Designing a nanobody against a nuclear transport factor 2 family protein

The target is a nuclear transport factor 2 family protein from Nocardiopsaceae, possibly a single domain of it. Its binding site spans a helix, neighbouring strands and loops.

Target sequence: MTVEKEAGPRLDVDTLRHAVEDRDSEAMLSLFTEDAEYELINRNAPPGSPHALHGREEIGAAVRDVFSRDMTHELVSVVIEEDHAAYEELCTYPDGSRVLAIAMLDLTDGRIASCRTIEAWDE

Starting nanobody: EVQLVESGGGLVQAGGSLRLFCAASGFTVSDYNMAWLRQAPGKRREWVALIFTQGIANYADSVKDRFTISRDNAKNTVSLQMNSLKPEDTAIYFCARARGFRYTLWGQGTQVTVSS

The two are predicted to dock like this:
Amino acid sequence: MTVEKEAGPRLDVDTLRHAVEDRDSEAMLSLFTEDAEYELINRNAPPGSPHALHGREEIGAAVRDVFSRDMTHELVSVVIEEDHAAYEELCTYPDGSRVLAIAMLDLTDGRIASCRTIEAWDE
Amino acid sequence: EVQLVESGGGLVQAGGSLRLFCAASGFTVSDYNMAWLRQAPGKRREWVALIFTQGIANYADSVKDRFTISRDNAKNTVSLQMNSLKPEDTAIYFCARARGFRYTLWGQGTQVTVSS
Repeated sequence: MTVEKEAGPRLDVDTLRHAVEDRDSEAMLSLFTEDAEYELINRNAPPGSPHALHGREEIGAAVRDVFSRDMTHELVSVVIEEDHAAYEELCTYPDGSRVLAIAMLDLTDGRIASCRTIEAWDE
Repeated sequence: EVQLVESGGGLVQAGGSLRLFCAASGFTVSDYNMAWLRQAPGKRREWVALIFTQGIANYADSVKDRFTISRDNAKNTVSLQMNSLKPEDTAIYFCARARGFRYTLWGQGTQVTVSS
């Protein structure tokens, strides 16, 4: 019997940074649970009708699509707690246009069980 | 040079079906994510369905299991099969080309009206 309460698993920030900044789709997907839910909200998908991706297959399609593009990704900031996290990501296309995304994460055993992302881009 | 043209809209009774088509010129549809969006009277344009370059389809919850997006690479078209239509599906439907989930090329739209 342990004398002190042990902290549960936390989101692996090192893997998150690698996945985002090196565009490693498999590393990114390893952070999600099998049945994860992902919502993306932007000017074309309002909160009442978001882009909703269900499970690792759909999330994987989106991740592989984004990471296949010729753009840079920067993990600007991240906040980690035991049961949830948030991160900010800046993506820049070769033409200089940018996408800024902020994601709110709910975690199960240190893996992403749900993700809600809001993004905005240059016009 | 580069454009999208929607067709197939019309008036249909609730419970009916309709198939929309989107013809692309100036680019290959299979190289991009392609999507259908709709704009109901008095509302913002909102996402309905998207097909990723890999062929995986994704749907808004309100149309899941009723609508099917598909791609015909030989004809360079994208289509939306709409079944079990409801009056709430009444809208102008737009085809779009996307970078990720950012829609950067739009058609002029086609009207779908579902009567009760």

Numbering runs sequentially along each chain, without an antibody numbering scheme. All structures and outcomes here are model predictions, untested by experiment. Each design applies replacements to the running best, initially the starting nanobody, and is compared with it.

Problem: Could p.Gln54Asn and p.Ile56Phe in CDR2 give the binder a tighter predicted hold?

Solution: No, the predicted hold stays similar. The shorter Asn54 loses glutamine's hydrogen bond to the target's Ala61 backbone, while Phe56 keeps contact with Ala61 and trades target Glu57 for Glu58. Neither replacement is kept.

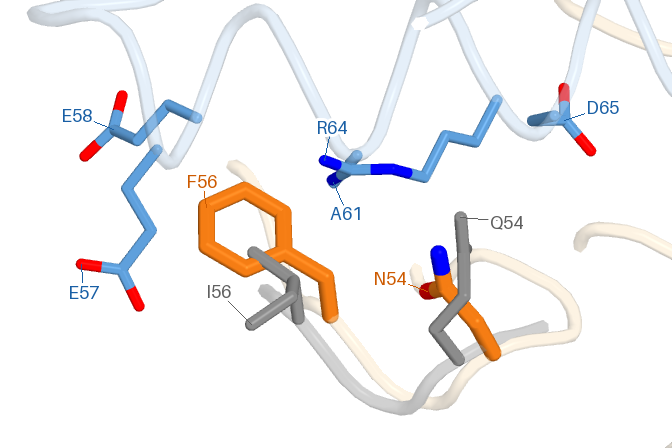
Replacements p.Gln54Asn and p.Ile56Phe near target Glu57, Glu58 and Ala61, with old side chains gray, new ones orange and target residues blue. These views use one predicted model apiece and draw its polar contacts as dashes; only those that persist from model to model count as bonds in the text.

Problem: How do p.Phe52Leu, p.Asn58Trp and p.Gly100Asn change predicted affinity?

Solution: They probably lower it greatly, and no reliable pose emerges. In CDR2, Phe52 originally rests on target Ala61 and Ala62, while Asn58 hydrogen-bonds to target Glu58 and the Ala52 backbone. Any of the replacements could be responsible.

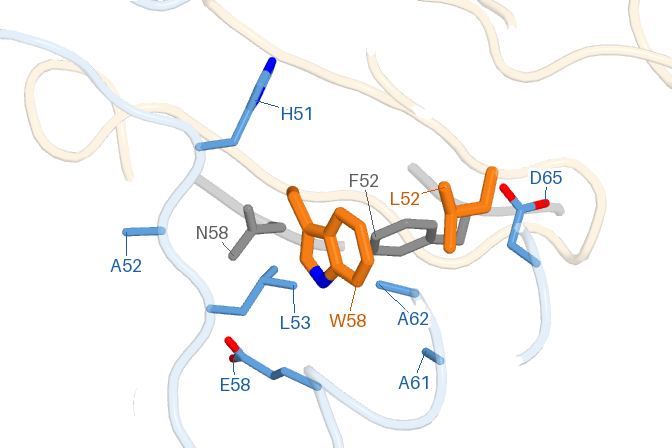
Replacements p.Phe52Leu and p.Asn58Trp near target Ala52, Glu58 and Ala61.

Problem: What would you expect from p.Phe52Gln with p.Arg99Asn?

Solution: Expect much weaker binding, with an uncertain pose. A polar amide may cover the target's helical alanines poorly, and asparagine in CDR3 may fall short of target Tyr93, which Arg99 contacts.

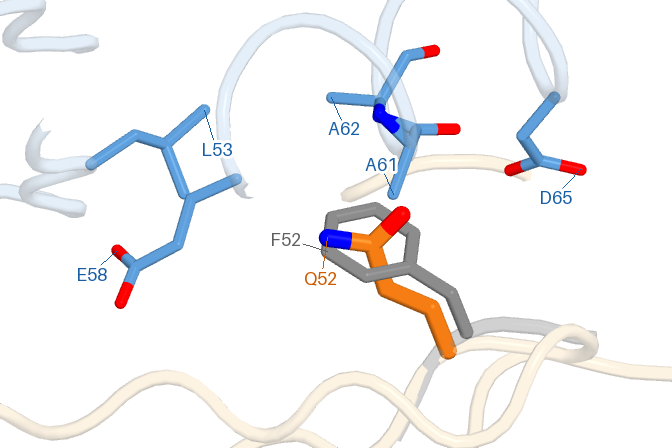
Replacement p.Phe52Gln near target Ala61 and Ala62.

Problem: Could p.Gly100Trp, p.Phe101Tyr and p.Tyr103Leu in CDR3 tighten the predicted hold?

Solution: No, the predicted hold is far looser, and the binder cannot be reliably placed. Phe101 normally nestles against target Leu40, His51 and Ala62, where a hydroxyl might be unwelcome. Leucine also cannot supply Tyr103's hydrogen bond to target His51.

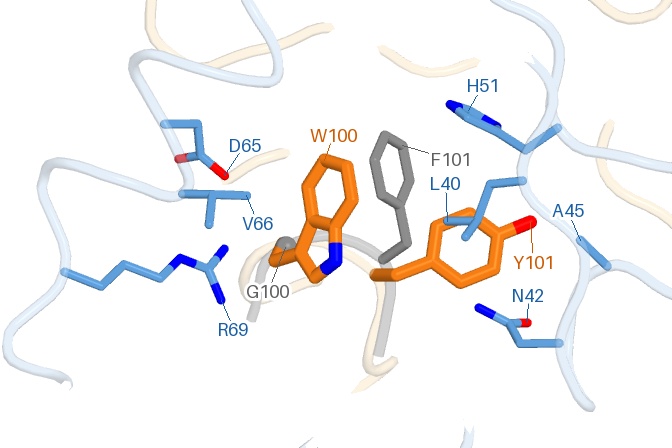
Replacements p.Gly100Trp and p.Phe101Tyr near target Leu40, His51 and Asp65.

Problem: How do p.Asn33Tyr, p.Leu50Met and p.Tyr103Ser change predicted affinity?

Solution: They probably lower it sharply, leaving the pose unresolved. Tyrosine may be too bulky where CDR1's Asn33 hydrogen-bonds to target Asp65, and serine removes the ring lying against target Asn44. Leu50 only grazes target His51 to begin with.

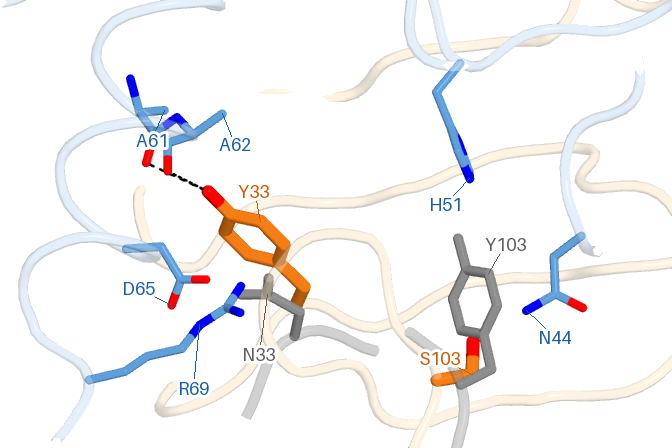
Replacements p.Asn33Tyr and p.Tyr103Ser near target Asn44, His51 and Asp65.

Problem: What would you expect from p.Asn33His, p.Leu50Arg and p.Asn58Pro?

Solution: Expect far weaker binding, without a dependable pose. Proline cannot reproduce Asn58's hydrogen bonds and may distort the backbone, while arginine brings a long, charged side chain beside target His51. Their effects cannot be separated from that of His33.

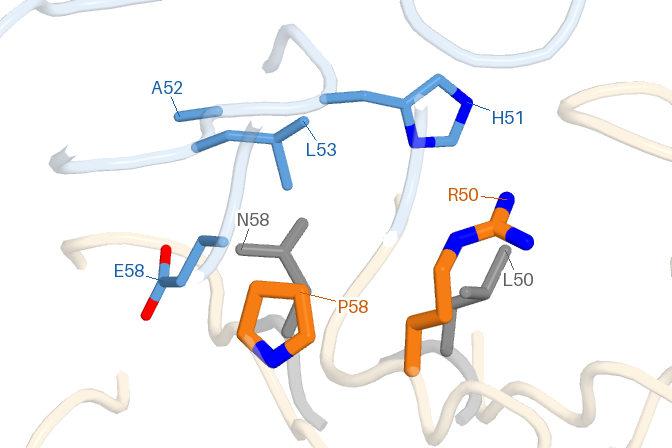
Replacements p.Leu50Arg and p.Asn58Pro near target His51, Ala52 and Glu58.

Problem: Could p.Asn33His and p.Gly100Lys tighten the predicted hold?

Solution: No, it is predicted to loosen greatly, and the pose is uncertain. Asn33 bonds to target Asp65, and Gly100 brushes both Asp65 and Arg69. Lysine might seem to complement the aspartate, but there may be too little room for either new side chain.

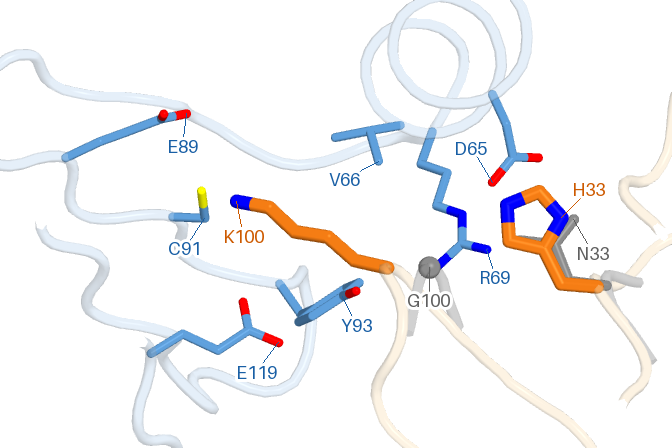
Replacements p.Asn33His and p.Gly100Lys near target Asp65, Val66 and Arg69.

Problem: How do p.Tyr59Phe and p.Gly100Ile change predicted affinity?

Solution: They probably lower it, with no trustworthy pose. Tyr59 in CDR2 has no lasting target contact, so suspicion falls on losing Gly100, whose small size or flexibility may matter beside the target helix.

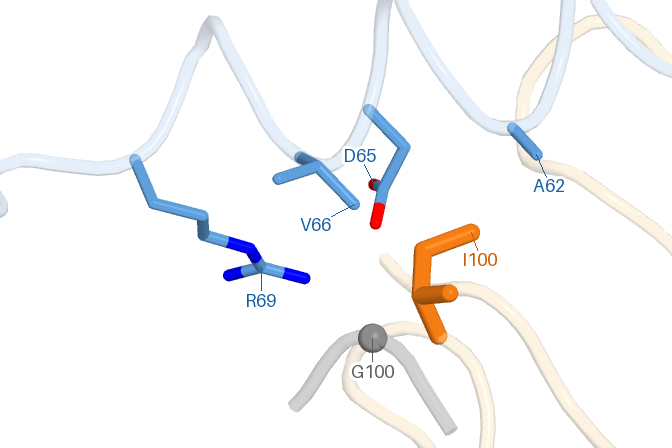
Replacement p.Gly100Ile near target Asp65, Val66 and Arg69.

Problem: What would you expect from p.Phe52Asn with p.Ile56Tyr?

Solution: Expect weaker binding and an unsettled pose. Both original residues lie against target Ala61. Since a ring at binder position 56 is tolerated in the first design, losing Phe52 is the likelier cause.

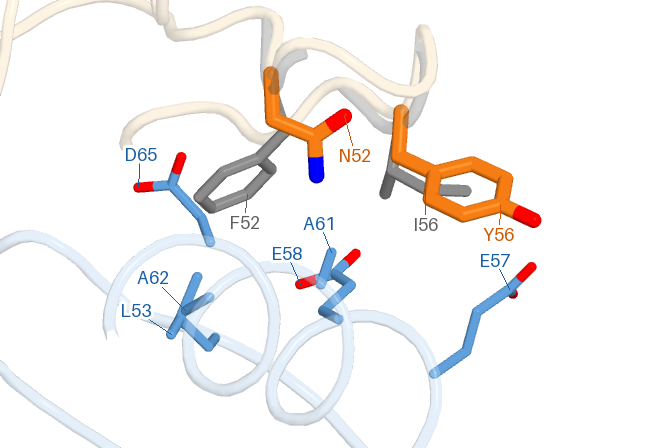
Replacements p.Phe52Asn and p.Ile56Tyr, laid onto the earlier design's pose, near target Glu57, Ala61 and Ala62.

Problem: Could p.Phe52Leu and p.Tyr103Phe tighten the predicted hold?

Solution: No, a much looser hold is predicted, with no clear pose. These conservative replacements remove the ring over the target's alanines and the hydroxyl available to bond with target His51. Either could matter.

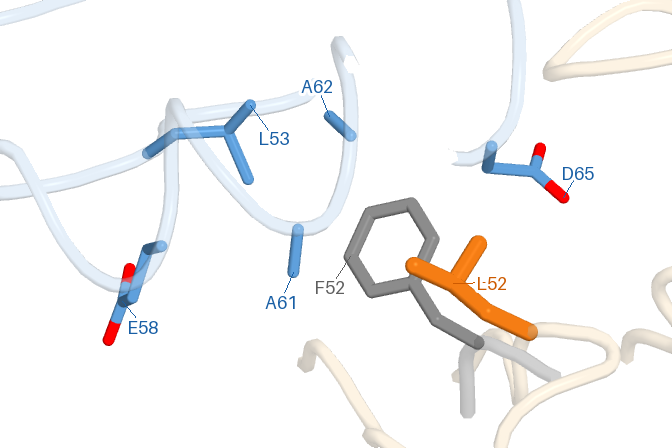
Replacement p.Phe52Leu near target Leu53, Ala61 and Ala62.

Problem: How do p.Asn58His, p.Ala98Gly and p.Arg99Tyr change predicted affinity?

Solution: They probably raise it, and this design becomes the running best. His58 gives up asparagine's hydrogen bonds for one to target His51, and lies along His51, Ala52 and Leu53. Tyr99 retains contact with target Tyr93 and adds Arg69, plausibly because a ring suits that positive side chain better than another arginine does. Position 98 makes no stable contact either way, and no replacement can take sole credit.

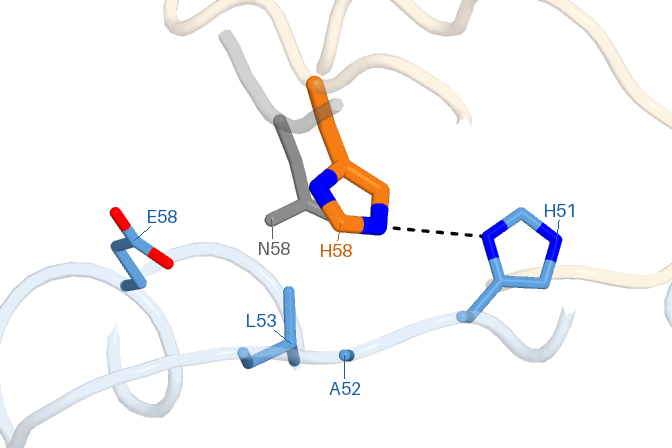
Replacement p.Asn58His near target His51, Ala52 and Leu53.

Problem: What would you expect from p.Phe52Arg?

Solution: Expect much weaker binding, with no convincing pose. Phe52 covers target Ala61, Ala62 and Asp65 in the running best. Despite the nearby acid, this lone replacement suggests that the patch prefers a nonpolar ring to a positive charge.

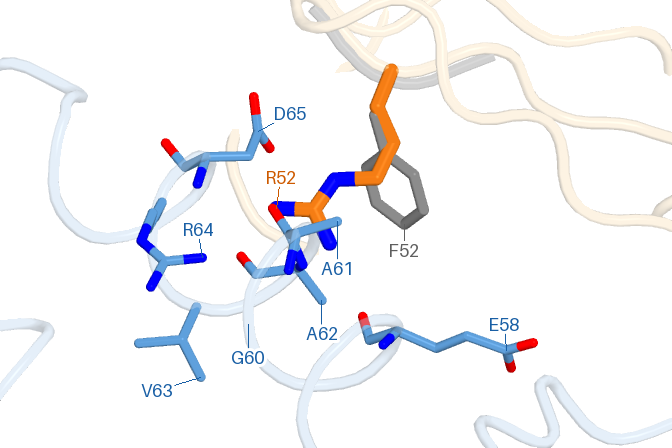
Replacement p.Phe52Arg, laid onto the earlier design's pose, near target Ala61, Ala62 and Asp65.

Problem: Could p.Tyr32Phe and p.Asn33Ile in CDR1 tighten the predicted hold?

Solution: Yes, a far tighter hold is predicted, making this the running best. Phe32 meets target Arg69, where Tyr32 has no consistent contact, and Ile33 presses against target Asp65 instead of hydrogen-bonding to it. The backbones of binder Asp31 and Tyr99 gain hydrogen bonds to target Arg69 and Tyr93, respectively, although binder Gln54 loses its bond to Ala61. Together, the replacements appear to seat CDR1 more snugly.

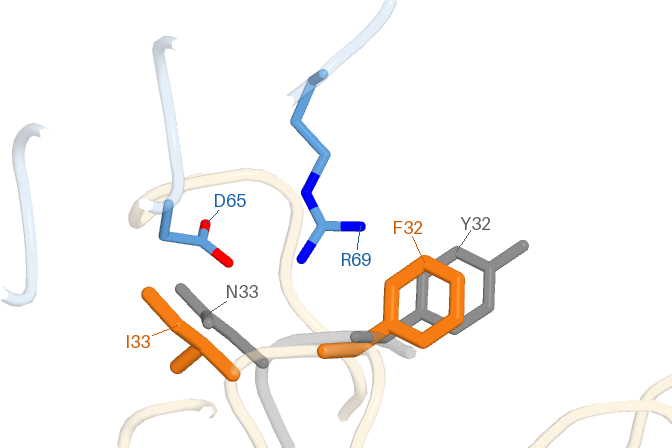
Replacements p.Tyr32Phe and p.Asn33Ile near target Asp65 and Arg69.

Problem: How does p.Phe52Leu alone change predicted affinity?

Solution: It probably lowers it. Phe52 spans target Leu53, Ala61 and Ala62, whereas leucine keeps only Ala61 and adds Glu58. Binder Gln54 and Ile56 also lose contacts with the helix, and gains around target Asn44, Ser49 and His51 apparently do not compensate.

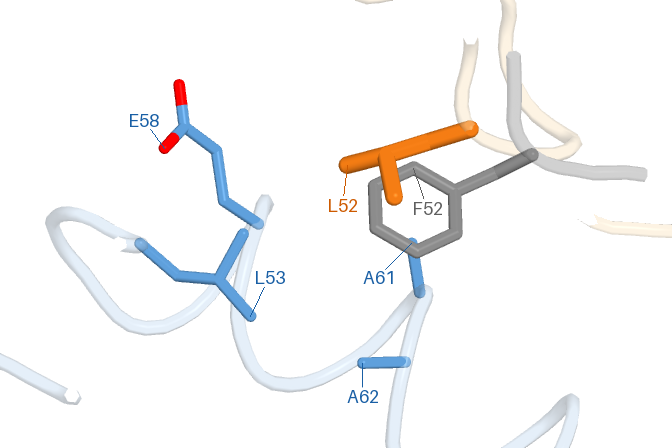
Replacement p.Phe52Leu near target Leu53, Glu58, Ala61 and Ala62.

Problem: What would you expect from p.Ile33Asn with p.His58Asn?

Solution: Expect weaker binding, likely. Asn33 regains its hydrogen bond to target Asp65, but binder Asp31 and Phe32 lose Arg69. In the running best, His58 bonds to target Glu58 and the Ala52 backbone and touches Leu53; asparagine retains only the Ala52 bond. At least one of Ile33 and His58 therefore appears to contribute.

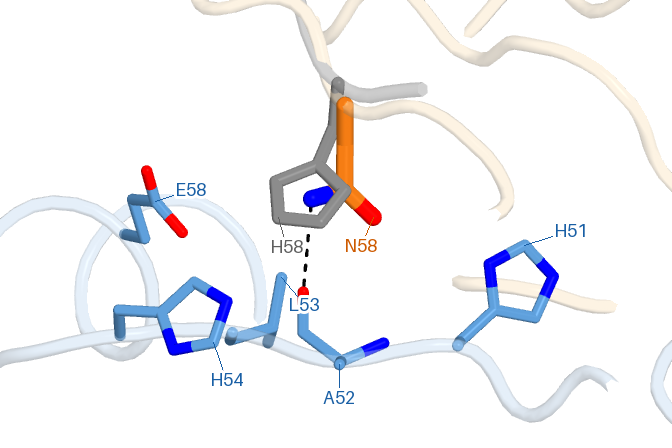
Replacement p.His58Asn near target Ala52, Leu53 and Glu58.

Problem: Could p.Phe101Trp tighten the predicted hold?

Solution: Yes, a tighter hold is predicted, and this design becomes the running best. Tryptophan meets the same target residues as phenylalanine, Leu40, His51, Leu53 and Ala62, perhaps filling the space more fully. Binder Tyr99 gains contacts with target Met71 and Pro94 and a hydrogen bond to the Asp70 backbone. These gains seem to outweigh lost hydrogen bonds, including that from position 101's backbone to target Asn42.

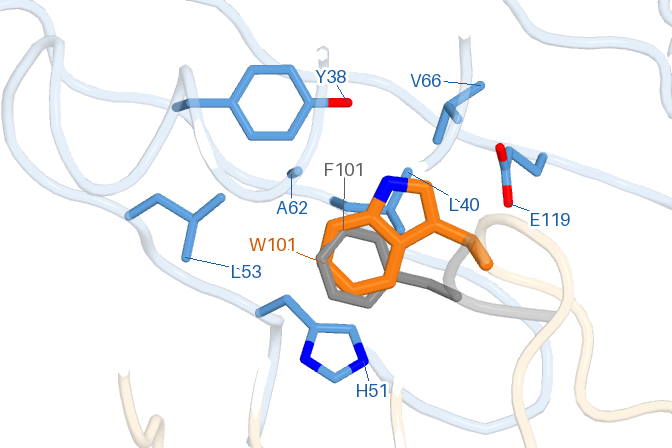
Replacement p.Phe101Trp near target Leu40, His51, Leu53 and Ala62.

Problem: How do p.Tyr99Phe and p.Gly100Pro change predicted affinity?

Solution: They probably lower it greatly. Phe99 abandons tyrosine's place by target Arg69 and Tyr93 for Leu40, His51 and Leu53, and binder Trp101 shifts toward target Val66, Val99 and Glu119. Pro100 presses on target Ala62 and Val66, while CDR1 loses Arg69. The missing hydroxyl, the stiffer backbone or both may drive this rearrangement.

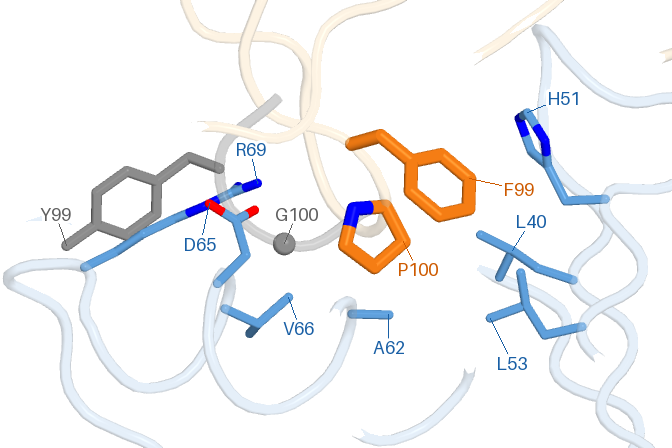
Replacements p.Tyr99Phe and p.Gly100Pro, with the old binder laid onto the new pose, near target Leu40, His51 and Val66.

Problem: What would you expect from p.Phe52Leu now that Trp101 is present?

Solution: Expect weaker binding. Where phenylalanine lies against target Leu53, Ala61 and Ala62, leucine only skims Leu53, Glu58 and Ala61. Binder His58 also loses its packing against target Ala52. Despite small gains nearby, hydrophobicity without the ring's breadth seems insufficient.

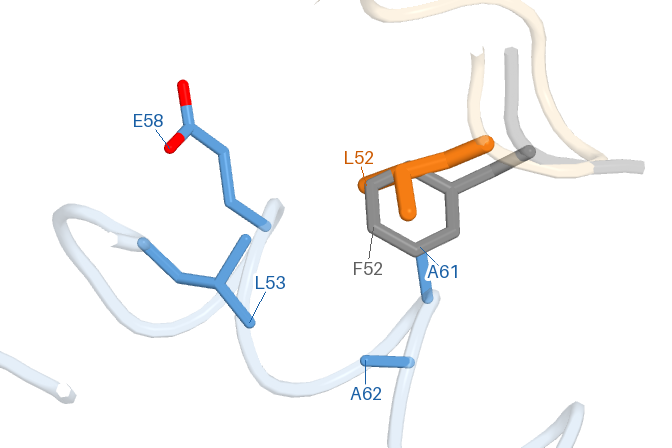
Replacement p.Phe52Leu near target Leu53, Glu58 and Ala61.

The best design overall carries p.Tyr32Phe, p.Asn33Ile, p.Asn58His, p.Ala98Gly, p.Arg99Tyr and p.Phe101Trp. It is predicted to bind far better than the starting nanobody, with a confidently modelled interface.

Final sequence: EVQLVESGGGLVQAGGSLRLFCAASGFTVSDFIMAWLRQAPGKRREWVALIFTQGIAHYADSVKDRFTISRDNAKNTVSLQMNSLKPEDTAIYFCARGYGWRYTLWGQGTQVTVSS

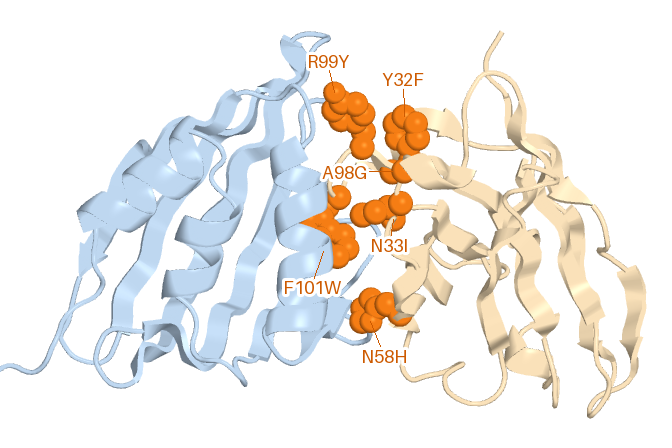
The final complex, with the target pale blue, the binder pale orange and side chains that differ from the start as orange spheres.

The predictions favor a binder that covers this site with rings. Single replacements give the clearest support, for Phe52 over target Leu53, Ala61 and Ala62, and Trp101 against target Leu40 and His51. Combined replacements support Phe32 and Ile33 at target Arg69 and Asp65, His58 along target Ala52 and Leu53, and Tyr99 between target Arg69 and Tyr93. The unchanged framework Trp47 covers target Pro50 and His51, while binder Arg102 and Tyr103 meet target Trp121 and Asn44, respectively.

The predictions argue against smaller, polar or charged replacements for Phe52. Rings at position 33 and any replacement of Gly100 or Tyr103 also accompany weaker predicted binding, though none is tried alone. Overall, they favor close-fitting surfaces and a flexible glycine between Tyr99 and Trp101 over added charge or the preservation of every hydrogen bond.